Interviewer: The target is a twin-arginine translocation signal domain-containing protein from Halorussus: MSQKDSDVSRRTVLKKGAGAAAVAAGGLAATSGSASAVDYRYLRVQGKGSYHIQLYADDVEVTEYGVELQPVKSYDTTEGTLWDLEGKVDGEINSTPNDYAQFKVYGFDEFGPRTWDDGVEVFYAGDQVSE

The starting nanobody, numbered sequentially, is: EVQLQASGGGFVQPGGSLRLSCAASGATLSDYAQGWFRQAPGKEREFVSAIWVGTRVFHYYADSVKGRFTISRDNSKNTVYLQMNSLRAEDTATYYCAWMKMIFSSEDYDYWGQGTQVTVSS

Predicted structure:
């Protein structure tokens, strides 16, 4: 309870993530960090429902927001940076709405805790992720 | 129903050690992160430590306890431990264990144990 209220490490990384998403859209390419960011893979969340995914990585950039995306949070820990991704997607399987979420994940290490509604599918680097 | 039993508290001199245990019944540890929180009289409950076991083990510590406390898990006993070394007066508190769906999430600790008292005094 109180741990969540106190923000163990870095709420300012939310600004970095949001700022990095804006910078990544316009400036991530070759100049601001592209050399260090060449090793990224896509995390894709699709279907219909809510999701909450924690994972360890060097950086995460939002490329598709889905229906709803909570501010991206990260925490510095003894084992690396833990990223917290929480949102909602609403795409019909047989349609082409842009209601999926997608993230570039740089320096992926491992998934942490994760859960989603039954109608949601999650893929990392093209491979389906289980809860 | 999942039940958590925290134990191992007591009275100890500054610089001493205690080992807290949190035994769970009614479910296995594998689906949750486990953590320890503490609350001193007149203060808010605060995070102490957490452990998550994915393909490897991840450990989390509040800055105030890093290097002195060690969290561990024994799946065969369905039990989480907090080894507390180099104890200080400010570590005096009631210690609670909890199971967490998300590490550092504001939403949910699914289960709370009863607290165990730790008192550090000369």
């Amino acid at each position: 309870m109180s741990q969540k209220d106190s923000d163990v490490s870095r709420r300012t990384v939310l600004k970095k993530g949001a700022g990095a998403a804006a910078v990544a859209a316009g400036g991530l390419a070759a100049t601001s960090g592209s050399a260090s960011a060449v090793d990224y893979r896509y995390l894709r969340v699709q279907g219909k429902g809510s999701y909450h995914i924690q994972l360890y990585a060097d950086d995460v950039e939002v490329t598709e927001y889905g229906v709803e995306l909570q501010p991206v949070k990260s925490y510095d820990t003894t084992e690396g940076t833990l990223w917290d991704l929480e949102g909602k997607v609403d795409g019909e399987i047989n349609s082409t709405p842009n209601d999926y979420a997608q993230f570039k994940v740089y320096g992926f290490d491992e998934f942490g805790p994760r859960t989603w509604d039954d109608g949601v599918e999650v893929f990392y680097a093209g491979d389906q992720v289980s809860e | 129903e999942v039940q958590l039993q925290a134990s191992g508290g007591g009275f100890v001199q500054p610089g001493g050690s205690l080992r807290l245990s949190c035994a769970a019944s009614g479910a296995t540890l594998s689906d949750y992160a486990q953590g320890w929180f503490r609350q001193a009289p007149g203060k808010e409950r605060e995070f102490v430590s957490a452990i998550w076991v994915g393909t490897r083990v991840f450990h989390y510590y509040a800055d105030s306890v890093k290097g002195r406390f060690t969290i561990s898990r024994d799946n065969s006993k369905n039990t989480v431990y907090l080894q507390m070394n180099s104890l200080r007066a400010e570590d005096t508190a009631t210690y609670y264990c909890a199971w967490m769906k998300m590490i550092f999430s504001s939403e949910d600790y699914d289960y709370w144990g009863q607290g165990t008292q730790v008192t550090v005094s000369s």

Designer: All structures and changes in binding here are predicted, not measured.

Interviewer: Were the binder to carry T55N in CDR2, how would it fare against the starting design, our first template?

Designer: Likely on par, so the template stays. Binder T55 makes both a backbone and a side-chain hydrogen bond to target E110. Asparagine keeps the backbone bond and the packing, suggesting that threonine's hydroxyl is dispensable here.

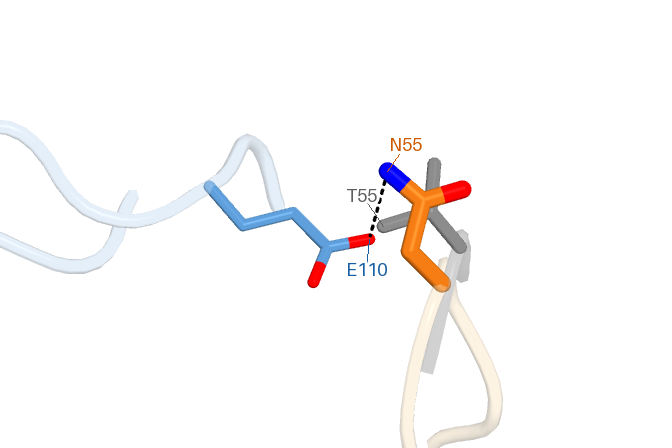
T55N beside target E110, with the old side chain gray, the new one orange and target residues blue. In every panel, a dashed line is a polar contact in that particular model; some don't hold up in repeat predictions, and the text doesn't count them.

Interviewer: What's the likely effect of Y109F in CDR3?

Designer: Likely no real change, and we keep the template. The pose shifts, but neither ring holds steady contact with the target, which may explain why removing the hydroxyl matters little.

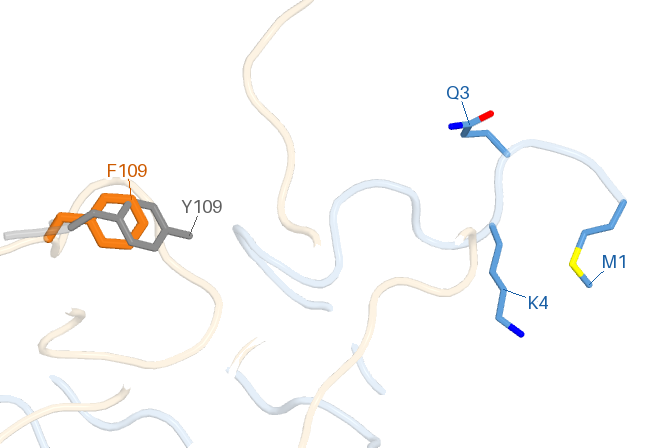
Y109F with target M1, Q3 and K4.

Interviewer: How does a variant with F58K in CDR2 and I103Q in CDR3 bind?

Designer: More weakly than the template, by prediction, so it is dropped. Binder F58 lies against target Y56, E79 and E110. Binder I103 rests on target L82 and P113, its backbone hydrogen-bonded to Q54. Both replacements put polar groups where hydrophobic ones fit, but the variant has no reliable pose, and neither can be blamed alone.

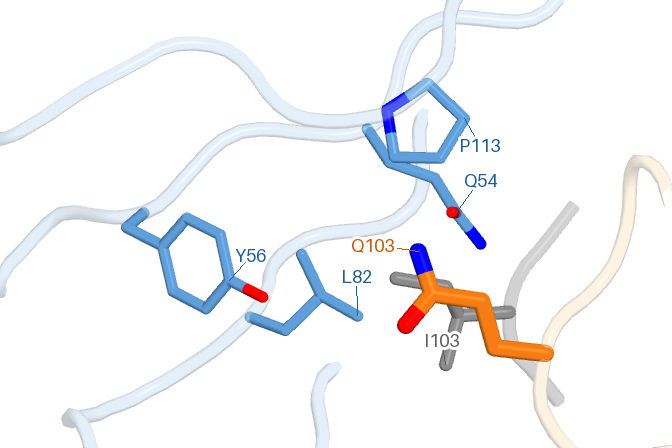
I103Q near target Q54, Y56, L82 and P113, with the variant overlaid on the earlier pose.

Interviewer: Could R56N with F58I, both in CDR2, weaken the interaction?

Designer: Yes, it likely weakens it greatly, and the template stands. Asparagine lacks the charge for binder R56's salt bridge to target D109, while isoleucine lacks the flat face that F58 offers target Y56. Either could matter, though the new pose is too uncertain to tell.

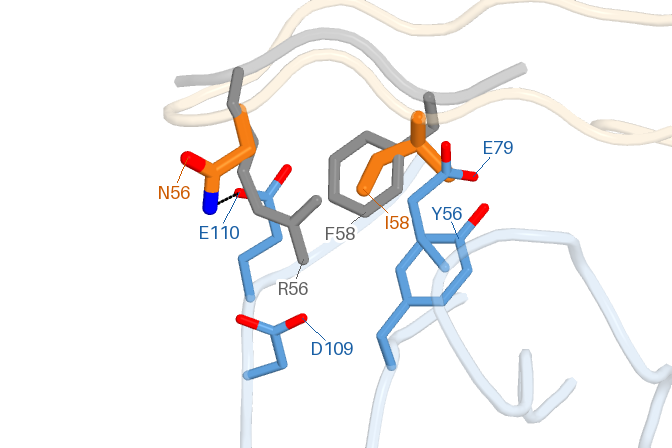
F58I and R56N near target Y56, E79, D109 and E110.

Interviewer: Would D31N in CDR1 hurt how this binder sticks?

Designer: No, it should help, and this becomes the template. The aspartate has no steady contact, whereas asparagine grazes target P113 and E131. Binder R56 also gains a salt bridge to target E79. Removing a negative charge plausibly eases the approach to this acidic surface.

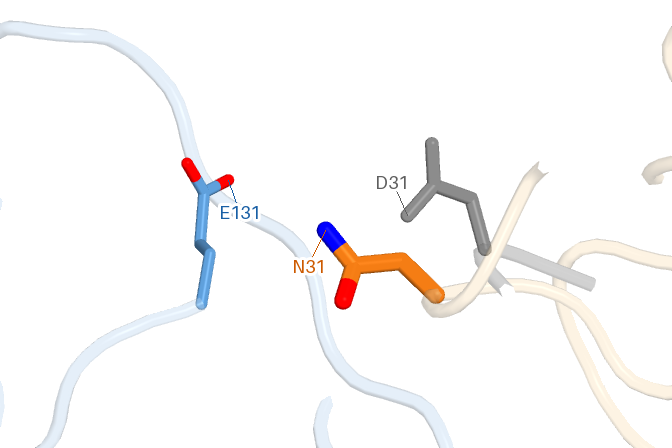
D31N beside target E131.

Interviewer: Does F58I by itself bind more tightly than that template?

Designer: No, predicted binding is weaker, so F58 stays. Isoleucine still reaches target Y56 but loses E79 and E110. Binder W52 loses a hydrogen bond to the target's F111 backbone, framework Y60 stops packing against target Y56, and binder R56 trades target E79 for E110. A short, branched side chain seems unable to span this site.

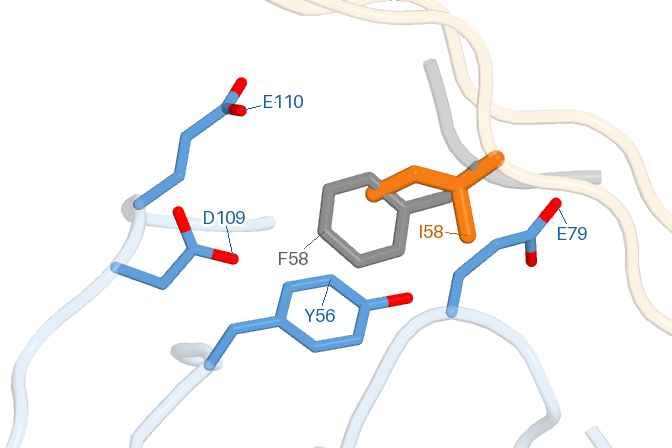
F58I among target Y56, E79, D109 and E110.

Interviewer: How would the binder fare with S30K in CDR1, F58K, and D110N in CDR3?

Designer: Likely better, and all three enter the template. Binder K58 is long enough to retain the ring's contacts with target Y56, E79 and E110, and it adds salt bridges to target D109 and E110. Binder N31 gains a hydrogen bond to the target's E131 backbone, although the links from binder W52 to target F111 and binder R56 to target E79 go.

Binder positions 30 and 110 make no steady contact before or after, but each replacement makes the binder more positive, so the credit may be shared. This step also casts suspicion on I103Q in the earlier pairing with F58K.

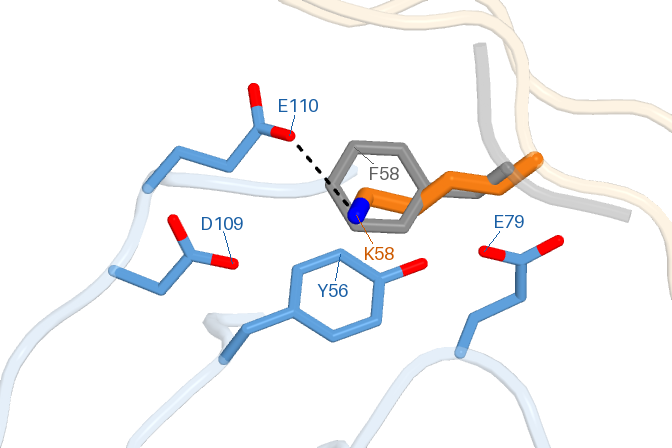
F58K among target Y56, E79, D109 and E110.

Interviewer: What should we expect from Q34M in CDR1 with M102H in CDR3?

Designer: Likely a loss in binding, so neither is kept. Binder position 34 stays clear of the target. Binder M102 nestles against target H52, Q54, P113 and R114. Histidine adds hydrogen bonds to H52's backbone and side chain but gives up R114.

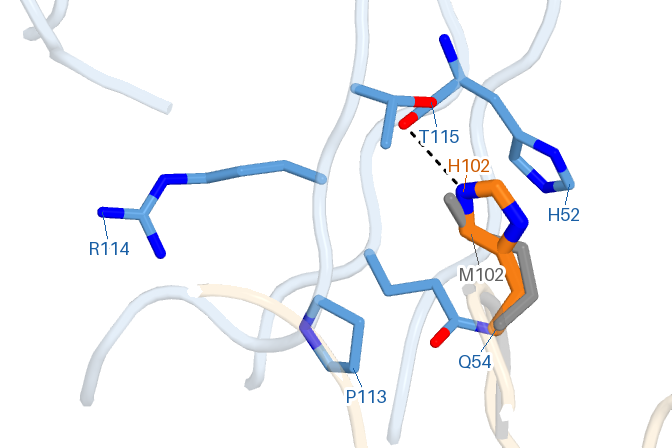
M102H near target H52, Q54, P113, R114 and T115, with the old binder overlaid on the new pose.

Interviewer: And how does M102H alone compare with the template?

Designer: It is predicted to bind more weakly and is set aside, so the previous loss need not involve Q34M. Histidine again bonds to target H52 and loses R114, now also touching T115, while binder W52 reaches target Y56. The contacts don't readily explain the loss. Extra hydrogen bonds need not help, since polar groups must shed water to form them.

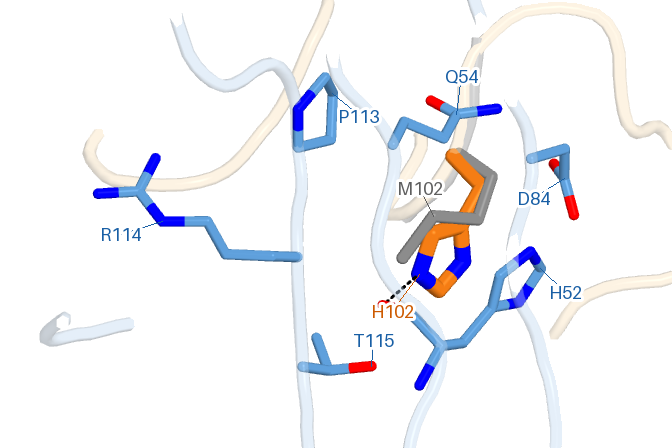
M102H among target H52, Q54, D84, P113, R114 and T115.

Interviewer: Could N31D, T55K, F104S and Y109R together weaken binding?

Designer: Yes, likely by a wide margin, and the template is unchanged. In CDR3, F104 covers target Y75, T77 and L82, whereas the small, polar serine only brushes Y75. Binder D31 restores a negative charge and loses the bond to target E131. Binder K55 keeps the backbone bond to target E110 but not the side-chain one, and binder R109 merely skims target H52 and T115. Lost hydrophobic cover is a plausible cause, but this step doesn't isolate it.

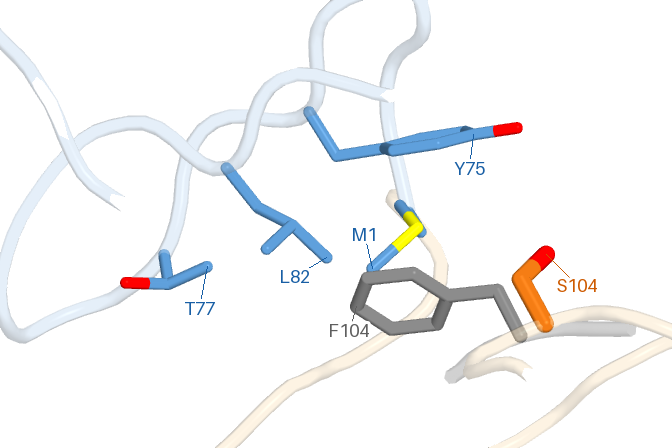
F104S with target M1, Y75, T77 and L82.

Interviewer: Would T55Y with I103F hurt?

Designer: Yes, it's predicted to hurt badly, so both are discarded. Binder T55 bonds to target E110, and binder I103 fits against target L82 and P113 while its backbone bonds to Q54. Bulky rings may crowd either spot, but no dependable pose emerges to confirm that.

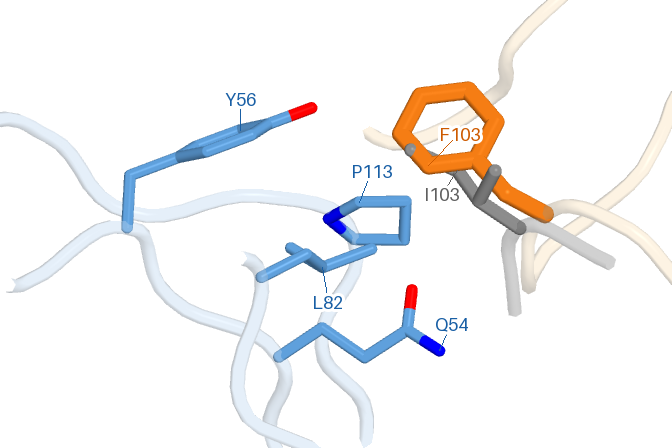
I103F near target Q54, Y56, L82 and P113.

Interviewer: Does combining V57P and K58F in CDR2 with M102H and S105G in CDR3 give tighter binding?

Designer: Yes, in the prediction, and this is the new template. The pose shifts. Binder F58 gives up lysine's salt bridges but retains the packing, and binder H102 now hydrogen-bonds to target T115 as well as H52. Binder W52 gains target Y56 and regains the F111 backbone bond, and binder H59 bonds to target E79. In exchange, binder F104 leaves target T77 and L82, and binder Y60 leaves E79.

Binder position 57 still only grazes target E79, and 105 has no steady contact. Proline stiffens a loop and glycine loosens one, so they may let histidine settle differently. Since M102H loses on its own, the gain belongs to the combination.

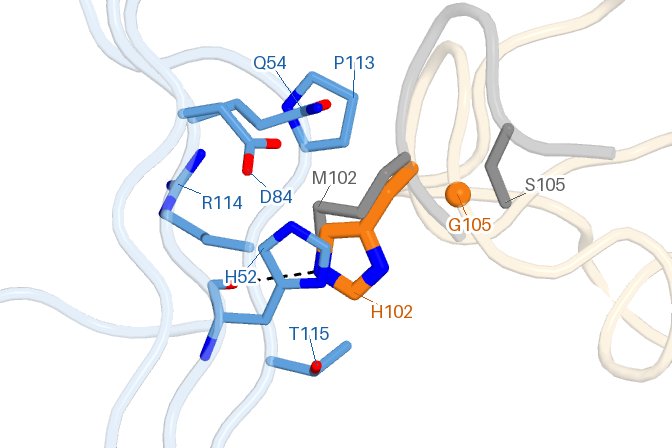
M102H and S105G near target H52, Q54, D84, P113, R114 and T115.

Interviewer: Were the binder to carry G54F, R56T, K101R and F104P, how would it fare?

Designer: Likely far worse, so we keep the template. In CDR2, G54F adds bulk next to target E110, and R56T removes the charge that pairs with target D109 and E110. In CDR3, K101R preserves the charge near target P113, R114 and T115, while F104P removes the ring lying on target Y75 and constrains the backbone. With no trustworthy pose, these effects can't be separated.

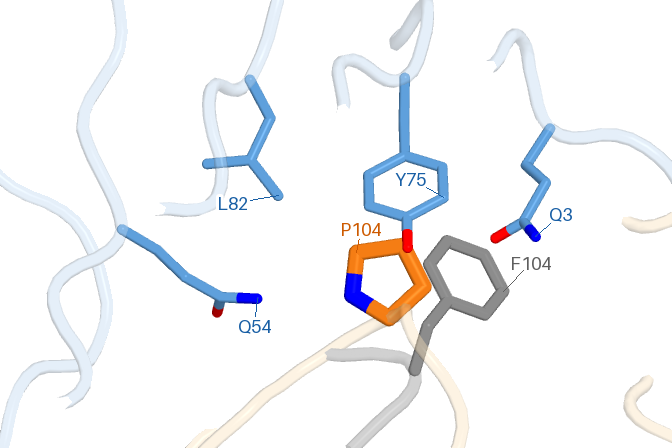
F104P near target Q3, Q54, Y75 and L82, with the variant overlaid on the earlier pose.

Interviewer: What's the likely effect of A33K in CDR1?

Designer: A large predicted loss, so alanine stays. It sits just within reach of target P113, and the lysine variant has no convincing pose. There is probably too little room for a long, charged side chain, even against an acidic target.

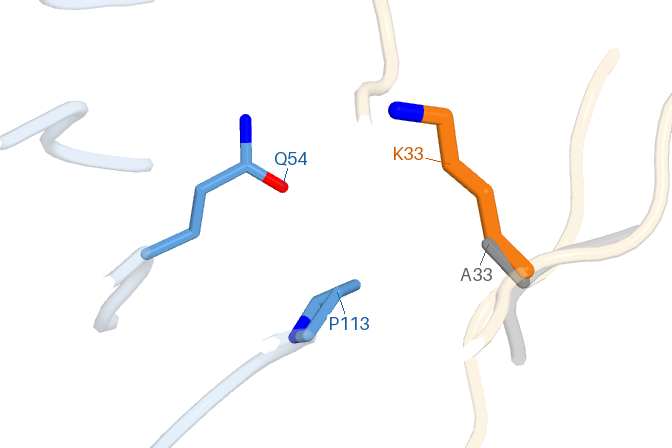
A33K near target Q54 and P113, with the variant overlaid on the earlier pose.

Interviewer: How does a variant with K101N and Y109D, both in CDR3, bind?

Designer: It should bind more tightly, and it becomes the template. Binder K101 only skims target P113, R114 and T115, whereas asparagine settles against T115. Removing a positive charge near target R114 may help too. Binder position 109 has no steady contact either way, but a contribution from it can't be excluded.

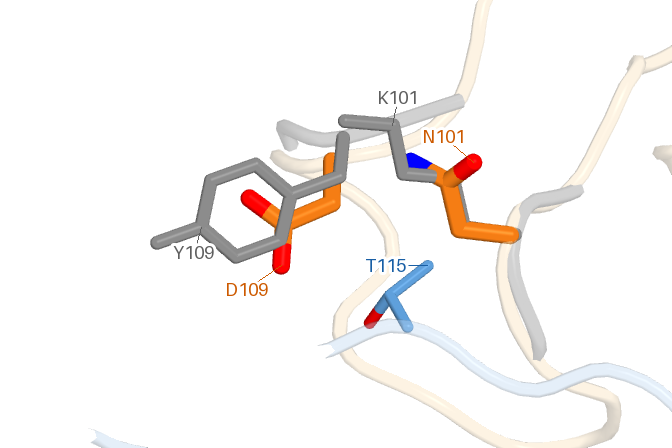
K101N and Y109D with target T115.

Interviewer: Could H102F weaken the interaction?

Designer: Yes, it likely does, so histidine remains. Phenylalanine keeps the packing and adds target R114, but cannot make the hydrogen bonds to target H52 and T115. Binder N101 also loses target T115, and binder R56 loses its links to target E79 and E110. In this pose, the polar ring seems to help hold its neighbors in place.

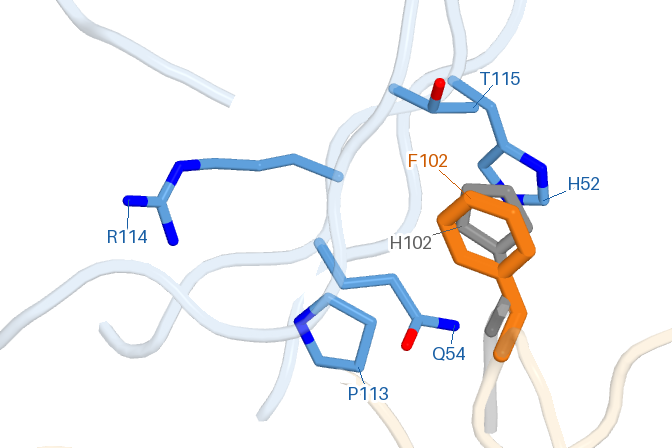
H102F among target H52, Q54, P113, R114 and T115.

Interviewer: Which design comes out best overall?

Designer: The template with K101N and Y109D, which also carries S30K, D31N, V57P, M102H, S105G and D110N. It is predicted to bind far better than the start, with a confidently modelled interface. Its sequence is: EVQLQASGGGFVQPGGSLRLSCAASGATLKNYAQGWFRQAPGKEREFVSAIWVGTRPFHYYADSVKGRFTISRDNSKNTVYLQMNSLRAEDTATYYCAWMNHIFGSEDDNYWGQGTQVTVSS

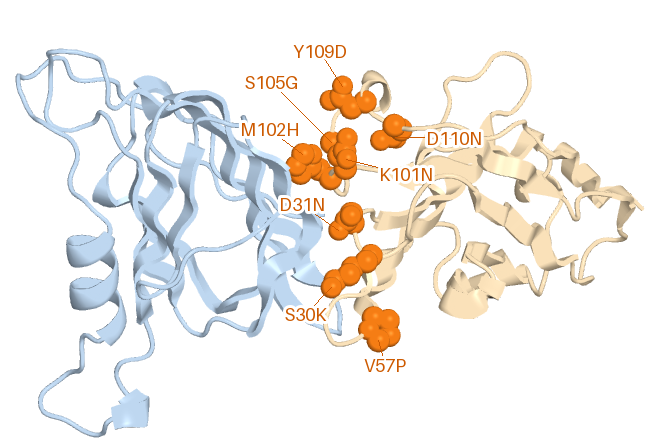
The final complex, with the target pale blue, the binder pale orange and side chains that differ from the start as orange spheres.

Interviewer: What does this target want from a binder?

Designer: The predictions favor aromatic packing across its strands, supported by well-placed polar groups. Binder W52 covers target Y56, G112 and P113, and binder Y60 lies against target Y56, T77 and L82. Position 58 needs reach, from phenylalanine or, in one combination, lysine. Toward the target's acidic E79, D109 and E110, the favored binder residues are a positive R56, a hydrogen-bonding H59, and threonine or asparagine at 55.

In CDR3, the predictions favor hydrophobic I103 against target L82 and P113, aromatic F104 on target Y75, and neutral N101 by target T115. Histidine at 102 suits target H52 and T115, but only alongside its accompanying replacements.

They disfavor aspartate at binder position 31, lysine at 33, isoleucine at 58 and phenylalanine at 102. Replacing binder R56, I103 or F104 also looks risky, although those losses all come from combined changes.